Designing a minibinder against a RadC-like JAB domain

The binder covers an exposed strand of the target, a largely nonpolar patch between that strand and a neighbouring helix, and some flanking loops. The target is a RadC-like JAB domain-containing protein from an Actinomycetes bacterium, and the binder has 74 residues.

Target sequence: MLRTLRAPVYVPSPHIDPITTPQHALAVFSLAIRRPLCPELLVIMLDSQFCGVGLLSFDLDAPLSNVLDQAVGMCSATDVATSIIAASVKPQPAHVDTDNSEWQFMRETCRRAGITALDWYVITSGAVTCPSRR

Starting binder: RARIFLLPRPGGRELVAVEVLPNGEFRVEKPPNASDPDNYEVRIERDGDRVKIRVRPKSSSEWSEFSFRQPRPQ

Folding the sequences together gives this model.
Amino acid sequence: MLRTLRAPVYVPSPHIDPITTPQHALAVFSLAIRRPLCPELLVIMLDSQFCGVGLLSFDLDAPLSNVLDQAVGMCSATDVATSIIAASVKPQPAHVDTDNSEWQFMRETCRRAGITALDWYVITSGAVTCPSRR
Amino acid sequence: RARIFLLPRPGGRELVAVEVLPNGEFRVEKPPNASDPDNYEVRIERDGDRVKIRVRPKSSSEWSEFSFRQPRPQ
């Protein structure tokens, strides 16, 4: 499933086209992801119709819990975002157990804030994986 | 650091990013894949606790908007 996060052919339009597939989400992420890859969390905020509201990027130079608190706080601050799709960019792959634990942590953090975490992607230099779709 | 990207309007592929500074102010960043970053208009307006960020290509009459609550800086 790896790819190439180059110029995508189709990008779902905000407020019009729901983001419903991995291809949709990765197309949106590809527009913002830094090259060369650096550690960051990318967050697509979605409204109740699953259309994009905005995209956030956070440097991962702080603990993940702090970054997630900022992300869910921004969702709440929009008053319209009810769910997210996120990607953790890891230039060097982590152990799969770490990725699974981070997904569970994000899912619970979002749930406590009233935000639904729909999917979590992990983007490395060699692969894109999706712990949330096991 | 945190960055807000306004998603492109239909047919567009360019994002404009706004960095959120530690003091709560904003800095417009050149789009990461822009052909000409000087061809965009960005307006950031505050109404009470709400911030509205609007972006458009200067060749377009259509604005993209992102709005959120932000407590005022001291």

All structures here are computed, and every gain, loss or lack of change is an estimate, not a measurement.

At the start, the binder's first strand pairs with the target backbone along L55 to D59, while its sixth strand lies against target M74 to D79. Each candidate is made from, and compared with, the current lead, initially the starting binder. Substitutions always refer to the binder.

1. The first candidate combines I4M, N33L, R50Q and F68Y. Binder I4 grazes target L55, L56 and M74, and N33 grazes target L31; R50 forms a salt bridge with target D79, and F68 rests on target M74 and A77. Predicted binding is greatly reduced, and no reliable pose emerges. Losing the salt bridge or bringing a hydroxyl to a nonpolar patch could contribute, but the substitutions cannot be judged separately.

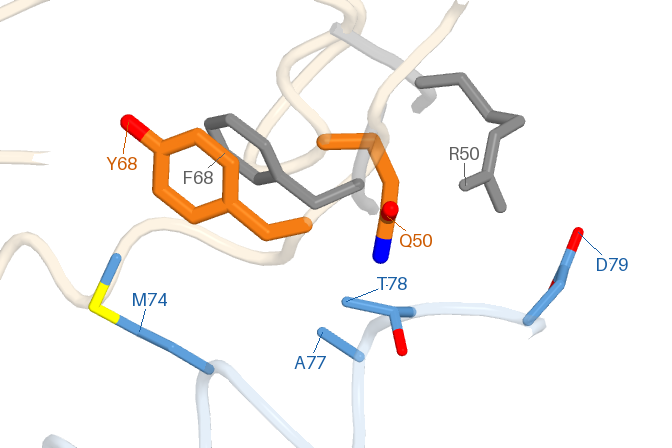
F68Y and R50Q near target M74, A77, T78 and D79, with old side chains gray, new ones orange and target residues blue. These views use one predicted model apiece and draw its polar contacts as dashes; the text follows the consensus of the predictions, so the two can differ.

2. E14D shortens an acidic loop residue that has no stable contact with the target. The candidate is predicted to bind more tightly and becomes the current lead. D14 makes no stable contact either. Elsewhere, binder I4 and F5 gain packing on target L56, and R13 on target L31, while binder L7 and P8 lose contacts. The effect may be indirect, through the shape of the loop.

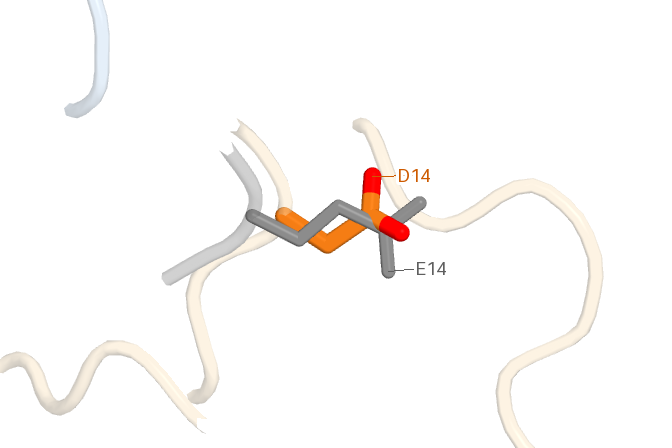
E14D, with no target residue near enough to be drawn.

3. R69Q replaces a sixth-strand arginine that forms a salt bridge with target D79, hydrogen-bonds to the backbone of S76, and both packs and pairs backbones with A77. Predicted binding is reduced. Q69 keeps only the backbone bond to A77, suggesting that arginine's reach and charge matter here.

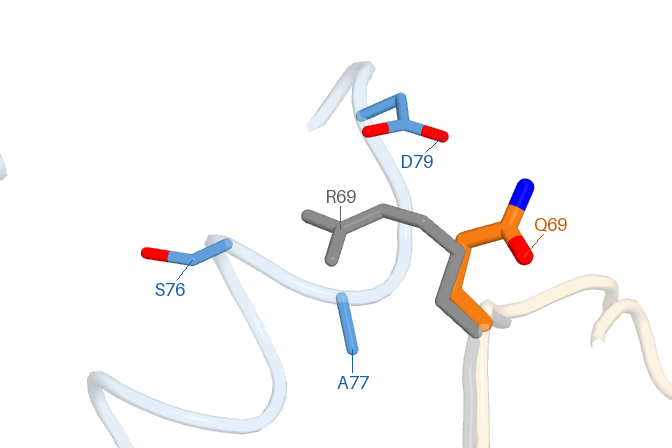
R69Q beside target S76, A77 and D79.

4. R3D and E29Q come together. Binder R3 pairs backbones with target S57 and forms a salt bridge with D59, though it also lies near the positive R34; binder E29 has no lasting contact. This candidate is predicted to bind far more weakly. D3 retains just the backbone bond, Q29 stays clear, and packing on target L56 is lost. Placing an acid near D59 is a plausible cause, although E29Q may share responsibility.

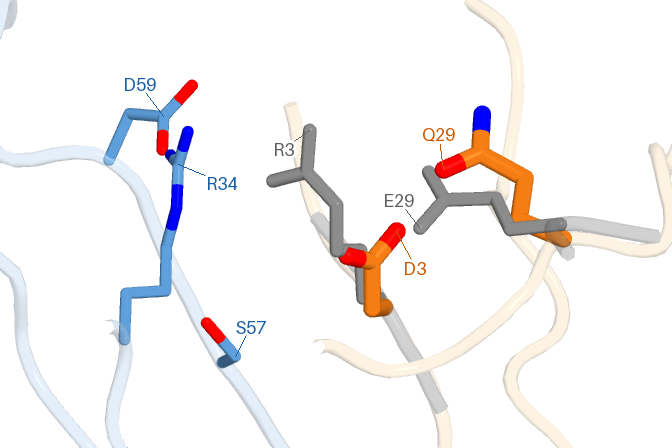
R3D and E29Q, with target R34, S57 and D59.

5. A2Y enlarges a first-strand residue resting on target F58, while E29D shortens one with no steady contact. Predicted binding is essentially unchanged, so the current lead stays. Y2 reaches target M74 as well as F58, but binder R1 loses its backbone bond to target D59 and R13 leaves target L31. These shifts may cancel.

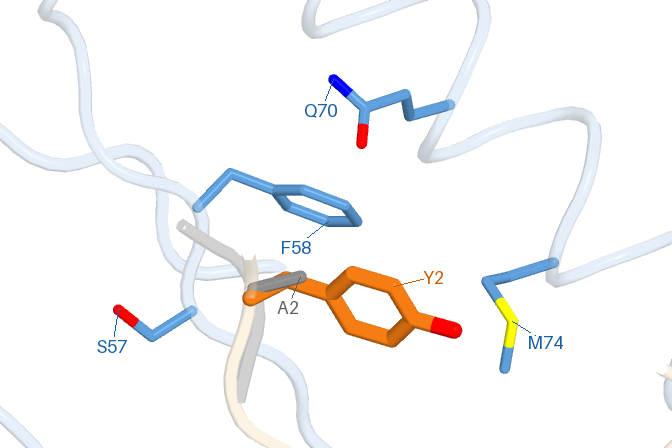
A2Y among target S57, F58, Q70 and M74.

6. R1G removes the side chain of the binder's first residue, whose backbone bonds to that of target D59. The result is predicted to bind more weakly. G1 preserves the bond, so local contacts do not explain the loss. Farther away, binder F5 leaves target L56 and R13 leaves target L31, while binder L7 and P8 regain their starting contacts.

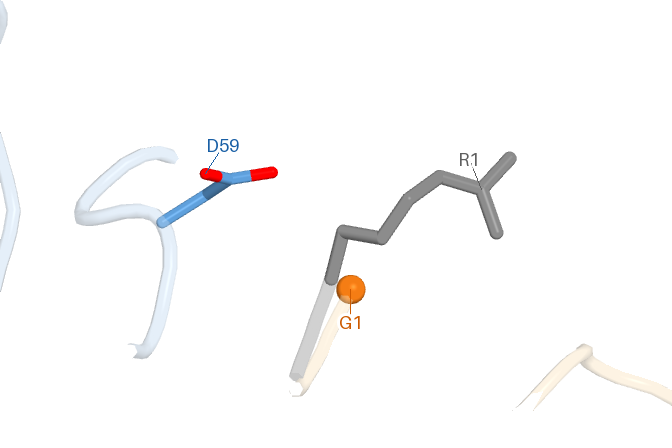
R1G next to target D59.

7. R1G returns, now with F5L. Binder R1 bonds to the backbone of target D59; F5 pairs backbones with target L55 and packs against A32, L55, L56 and S57. Predicted binding is improved, and both substitutions enter the current lead. G1 adds a hydrogen bond to D59, and L5 keeps the pairing while packing only on A32 and L55. Since candidate 6 differs only by F5L, leucine earns the credit when G1 is present, perhaps because a smaller side chain lets the strands settle together.

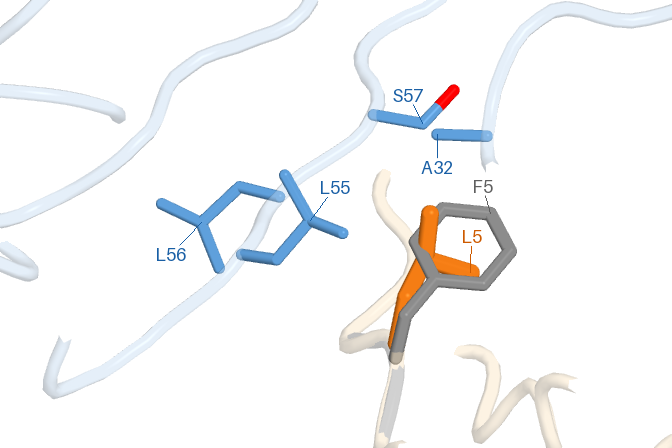
F5L against target A32, L55, L56 and S57.

8. L15M and F66M introduce flexible methionines. Binder L15 touches target L31 and A32, and F66 spreads across target M45, V53, G54, M74 and T78. There is no appreciable change in predicted binding, and neither is kept. M15 adds target L55, whereas M66 touches only G54 and M74, so a gain at one site may mask a loss at the other.

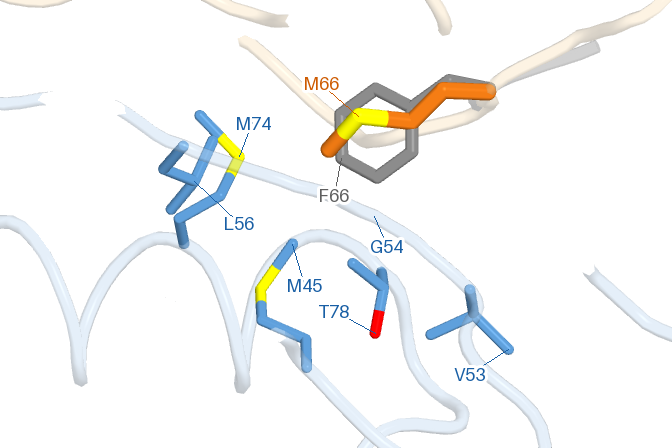
F66M with target M45, V53, G54, L56, M74 and T78.

9. Next come L5I and F68K. Binder L5 packs on target A32 and L55, pairing backbones with the latter, and F68 lies on target M74 and A77. Predicted binding stays about level, and the current lead stands. I5 loses A32 but holds L55. K68 covers the same residues as the ring did, probably using the nonpolar stem of its side chain.

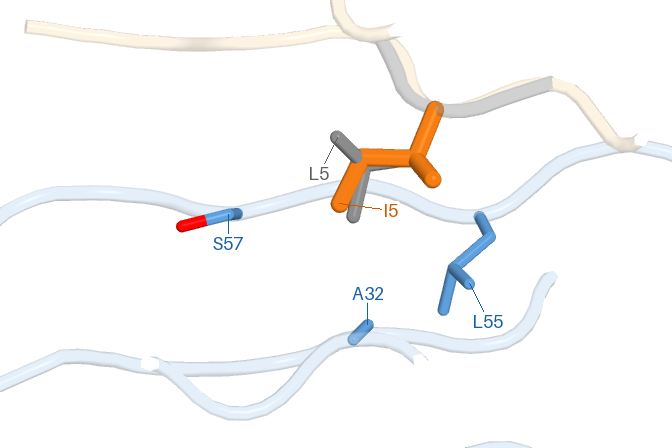
L5I beside target A32, L55 and S57.

10. P32F puts an aromatic ring in place of a loop proline with no stable target contact. Predicted binding is about the same, and the substitution is dropped. F32 packs against target A32 and R34, and binder N33 bonds to the backbone of target L31. More contact need not bring a benefit, possibly because this edge is exposed.

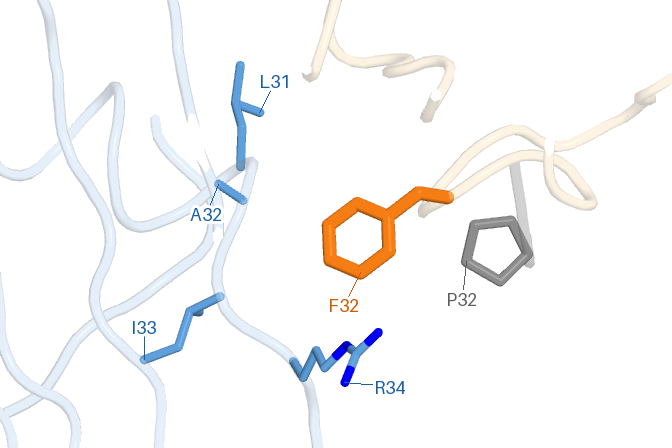
P32F near target L31, A32, I33 and R34, with the old binder laid onto the new pose.

11. G12P accompanies F66L. Binder G12 just brushes target L31, while F66 covers target M45, V53, G54, M74 and T78. The pair is predicted to bind more weakly. P12 has no steady contact and L66 reaches only M45, though new contacts appear elsewhere, including with target H15 and I16. Poorer coverage of the patch or a stiffened loop could be responsible.

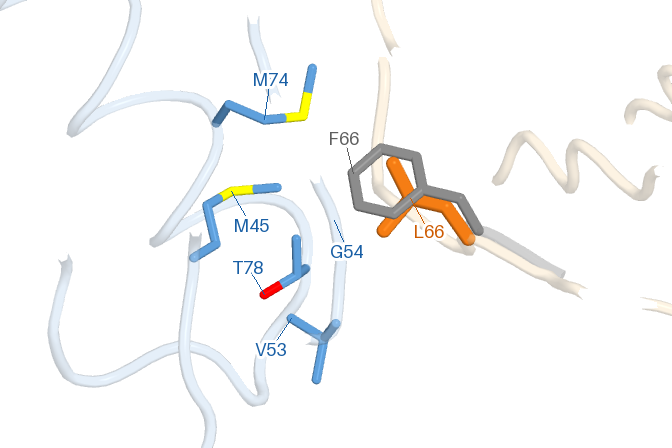
F66L with target M45, V53, G54, M74 and T78.

12. R13Q changes a loop arginine that packs on target A7 and L31 and bonds to the backbone of target P8. Predicted binding is effectively unchanged, so the current lead remains. Q13 keeps only L31, suggesting that the other contacts contribute little.

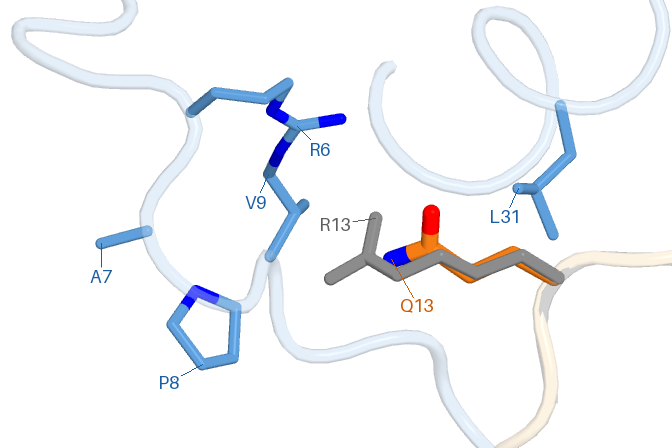
R13Q near target R6, A7, P8, V9 and L31.

13. This candidate combines L7Q, P10G, R13N and F68M. Binder L7 lightly touches target P14 and L31, and P10 skims target S13; R13 contacts target A7, P8 and L31, and F68 sits on target M74 and A77. It is predicted to bind more tightly and becomes the current lead. Q7 packs on target P14, G10 has no steady contact, N13 meets target V11 and L31, and M68 keeps the ring's partners. Binder I4 now touches target M74, which F66 leaves, and R50 bonds to the backbone of target T78. The interface may have reseated, but no single substitution can be credited.

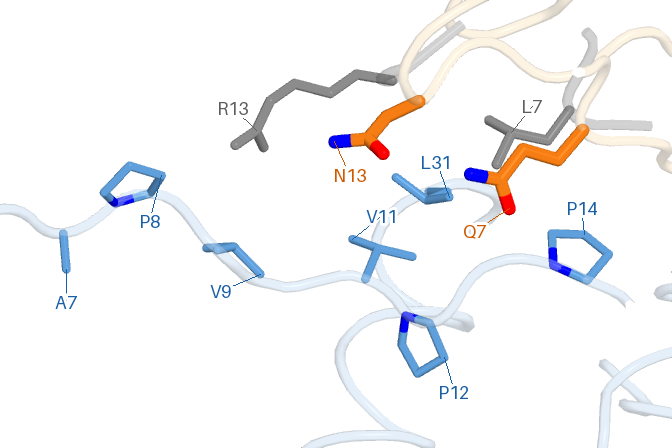
R13N and L7Q with target A7, P8, V9, V11, P12, P14 and L31.

14. P32F is tried on the new lead, where the proline still has no stable contact. Predicted binding shows no real change, and the proline stays. F32 again meets target A32 and R34, supporting the inference that packing here adds little.

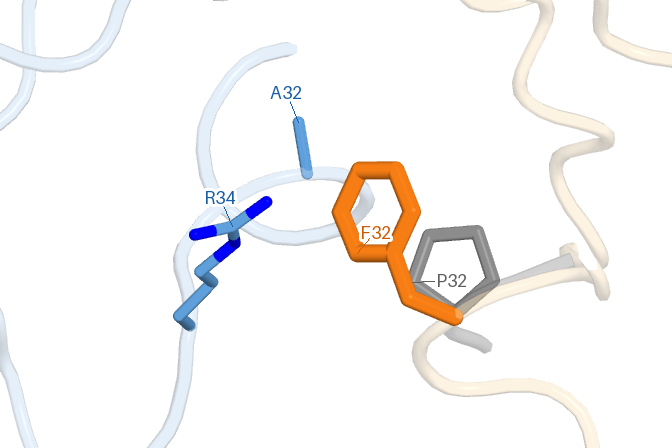
P32F beside target A32 and R34.

15. G1S, R3I, Q7N and R69W arrive together. Binder G1 bonds to target D59, R3 to S57 and D59, and R69 to S76, A77 and D79; Q7 rests on target P14. Predicted binding is sharply reduced, with no dependable pose. Replacing both salt-bridging arginines with nonpolar residues is a likely reason, though no substitution is isolated.

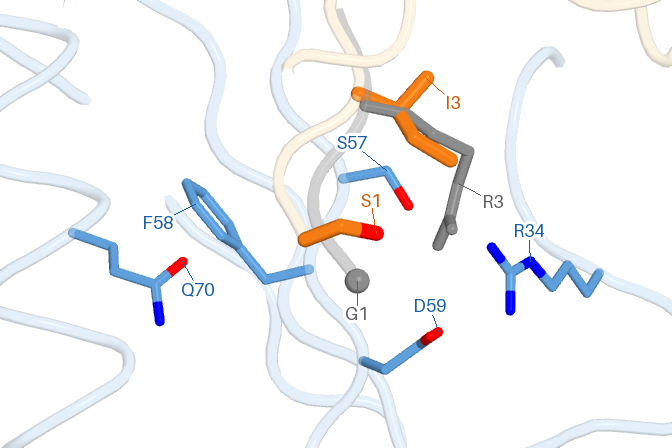
R3I and G1S with target R34, S57, F58, D59 and Q70.

16. R69T shortens the arginine that hydrogen-bonds to target S76 and A77, packs on A77 and D79, and forms a salt bridge with D79. The candidate is predicted to bind more weakly and is set aside. T69 retains only the backbone bond to A77. As with glutamine, a shorter, neutral side chain apparently cannot replace the lost interactions.

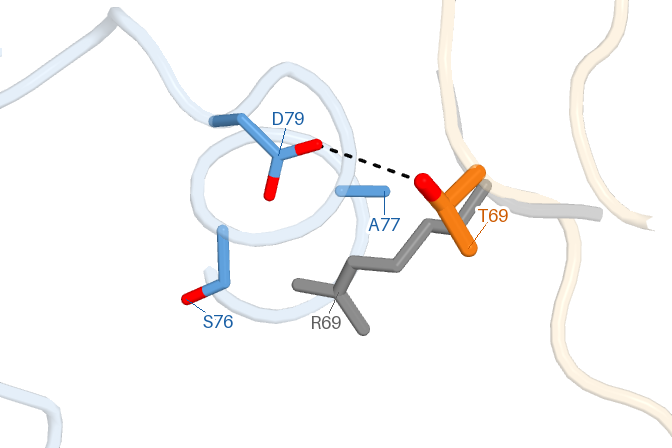
R69T beside target S76, A77 and D79.

The best design overall is candidate 13, carrying R1G, F5L, L7Q, P10G, R13N, E14D and F68M. It is predicted to bind far more tightly than the starting binder, and its interface is modelled with confidence.

Final binder: GARILLQPRGGGNDLVAVEVLPNGEFRVEKPPNASDPDNYEVRIERDGDRVKIRVRPKSSSEWSEFSMRQPRPQ

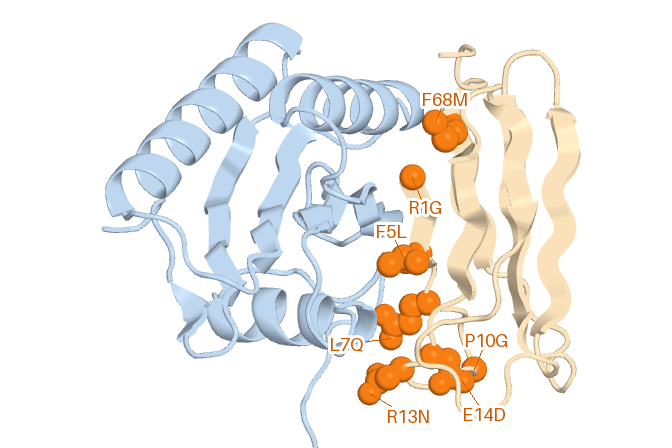
The whole final complex, with the target pale blue, the binder pale orange and side chains that differ from the start as orange spheres.

The predictions favor a binder whose positions 1, 3 and 5 pair backbones with target D59, S57 and L55, with a medium-sized aliphatic residue such as leucine at 5. Glycine at 1 is favored only in company with that change. Arginine at 69, facing target S76, A77 and D79, is the best-supported side chain. Arginines at 3 and 50, facing target D59 and D79, also look worth keeping, though neither is tested alone.

Between these charged ends, the predictions favor nonpolar cover: phenylalanine at 66 over target M45, G54 and T78, a long side chain such as methionine at 68 over M74 and A77, and leucine or methionine at 15 against L31 and A32. The binder's first loop accepts polar residues at 7 and 13, and aspartate is preferred to glutamate at 14. Extra bulk at 2 or 32 brings no predicted gain. The main thing to avoid is losing the positive partners of target D59 and D79; leucine at 66 and proline at 12, tested only together, also warrant caution.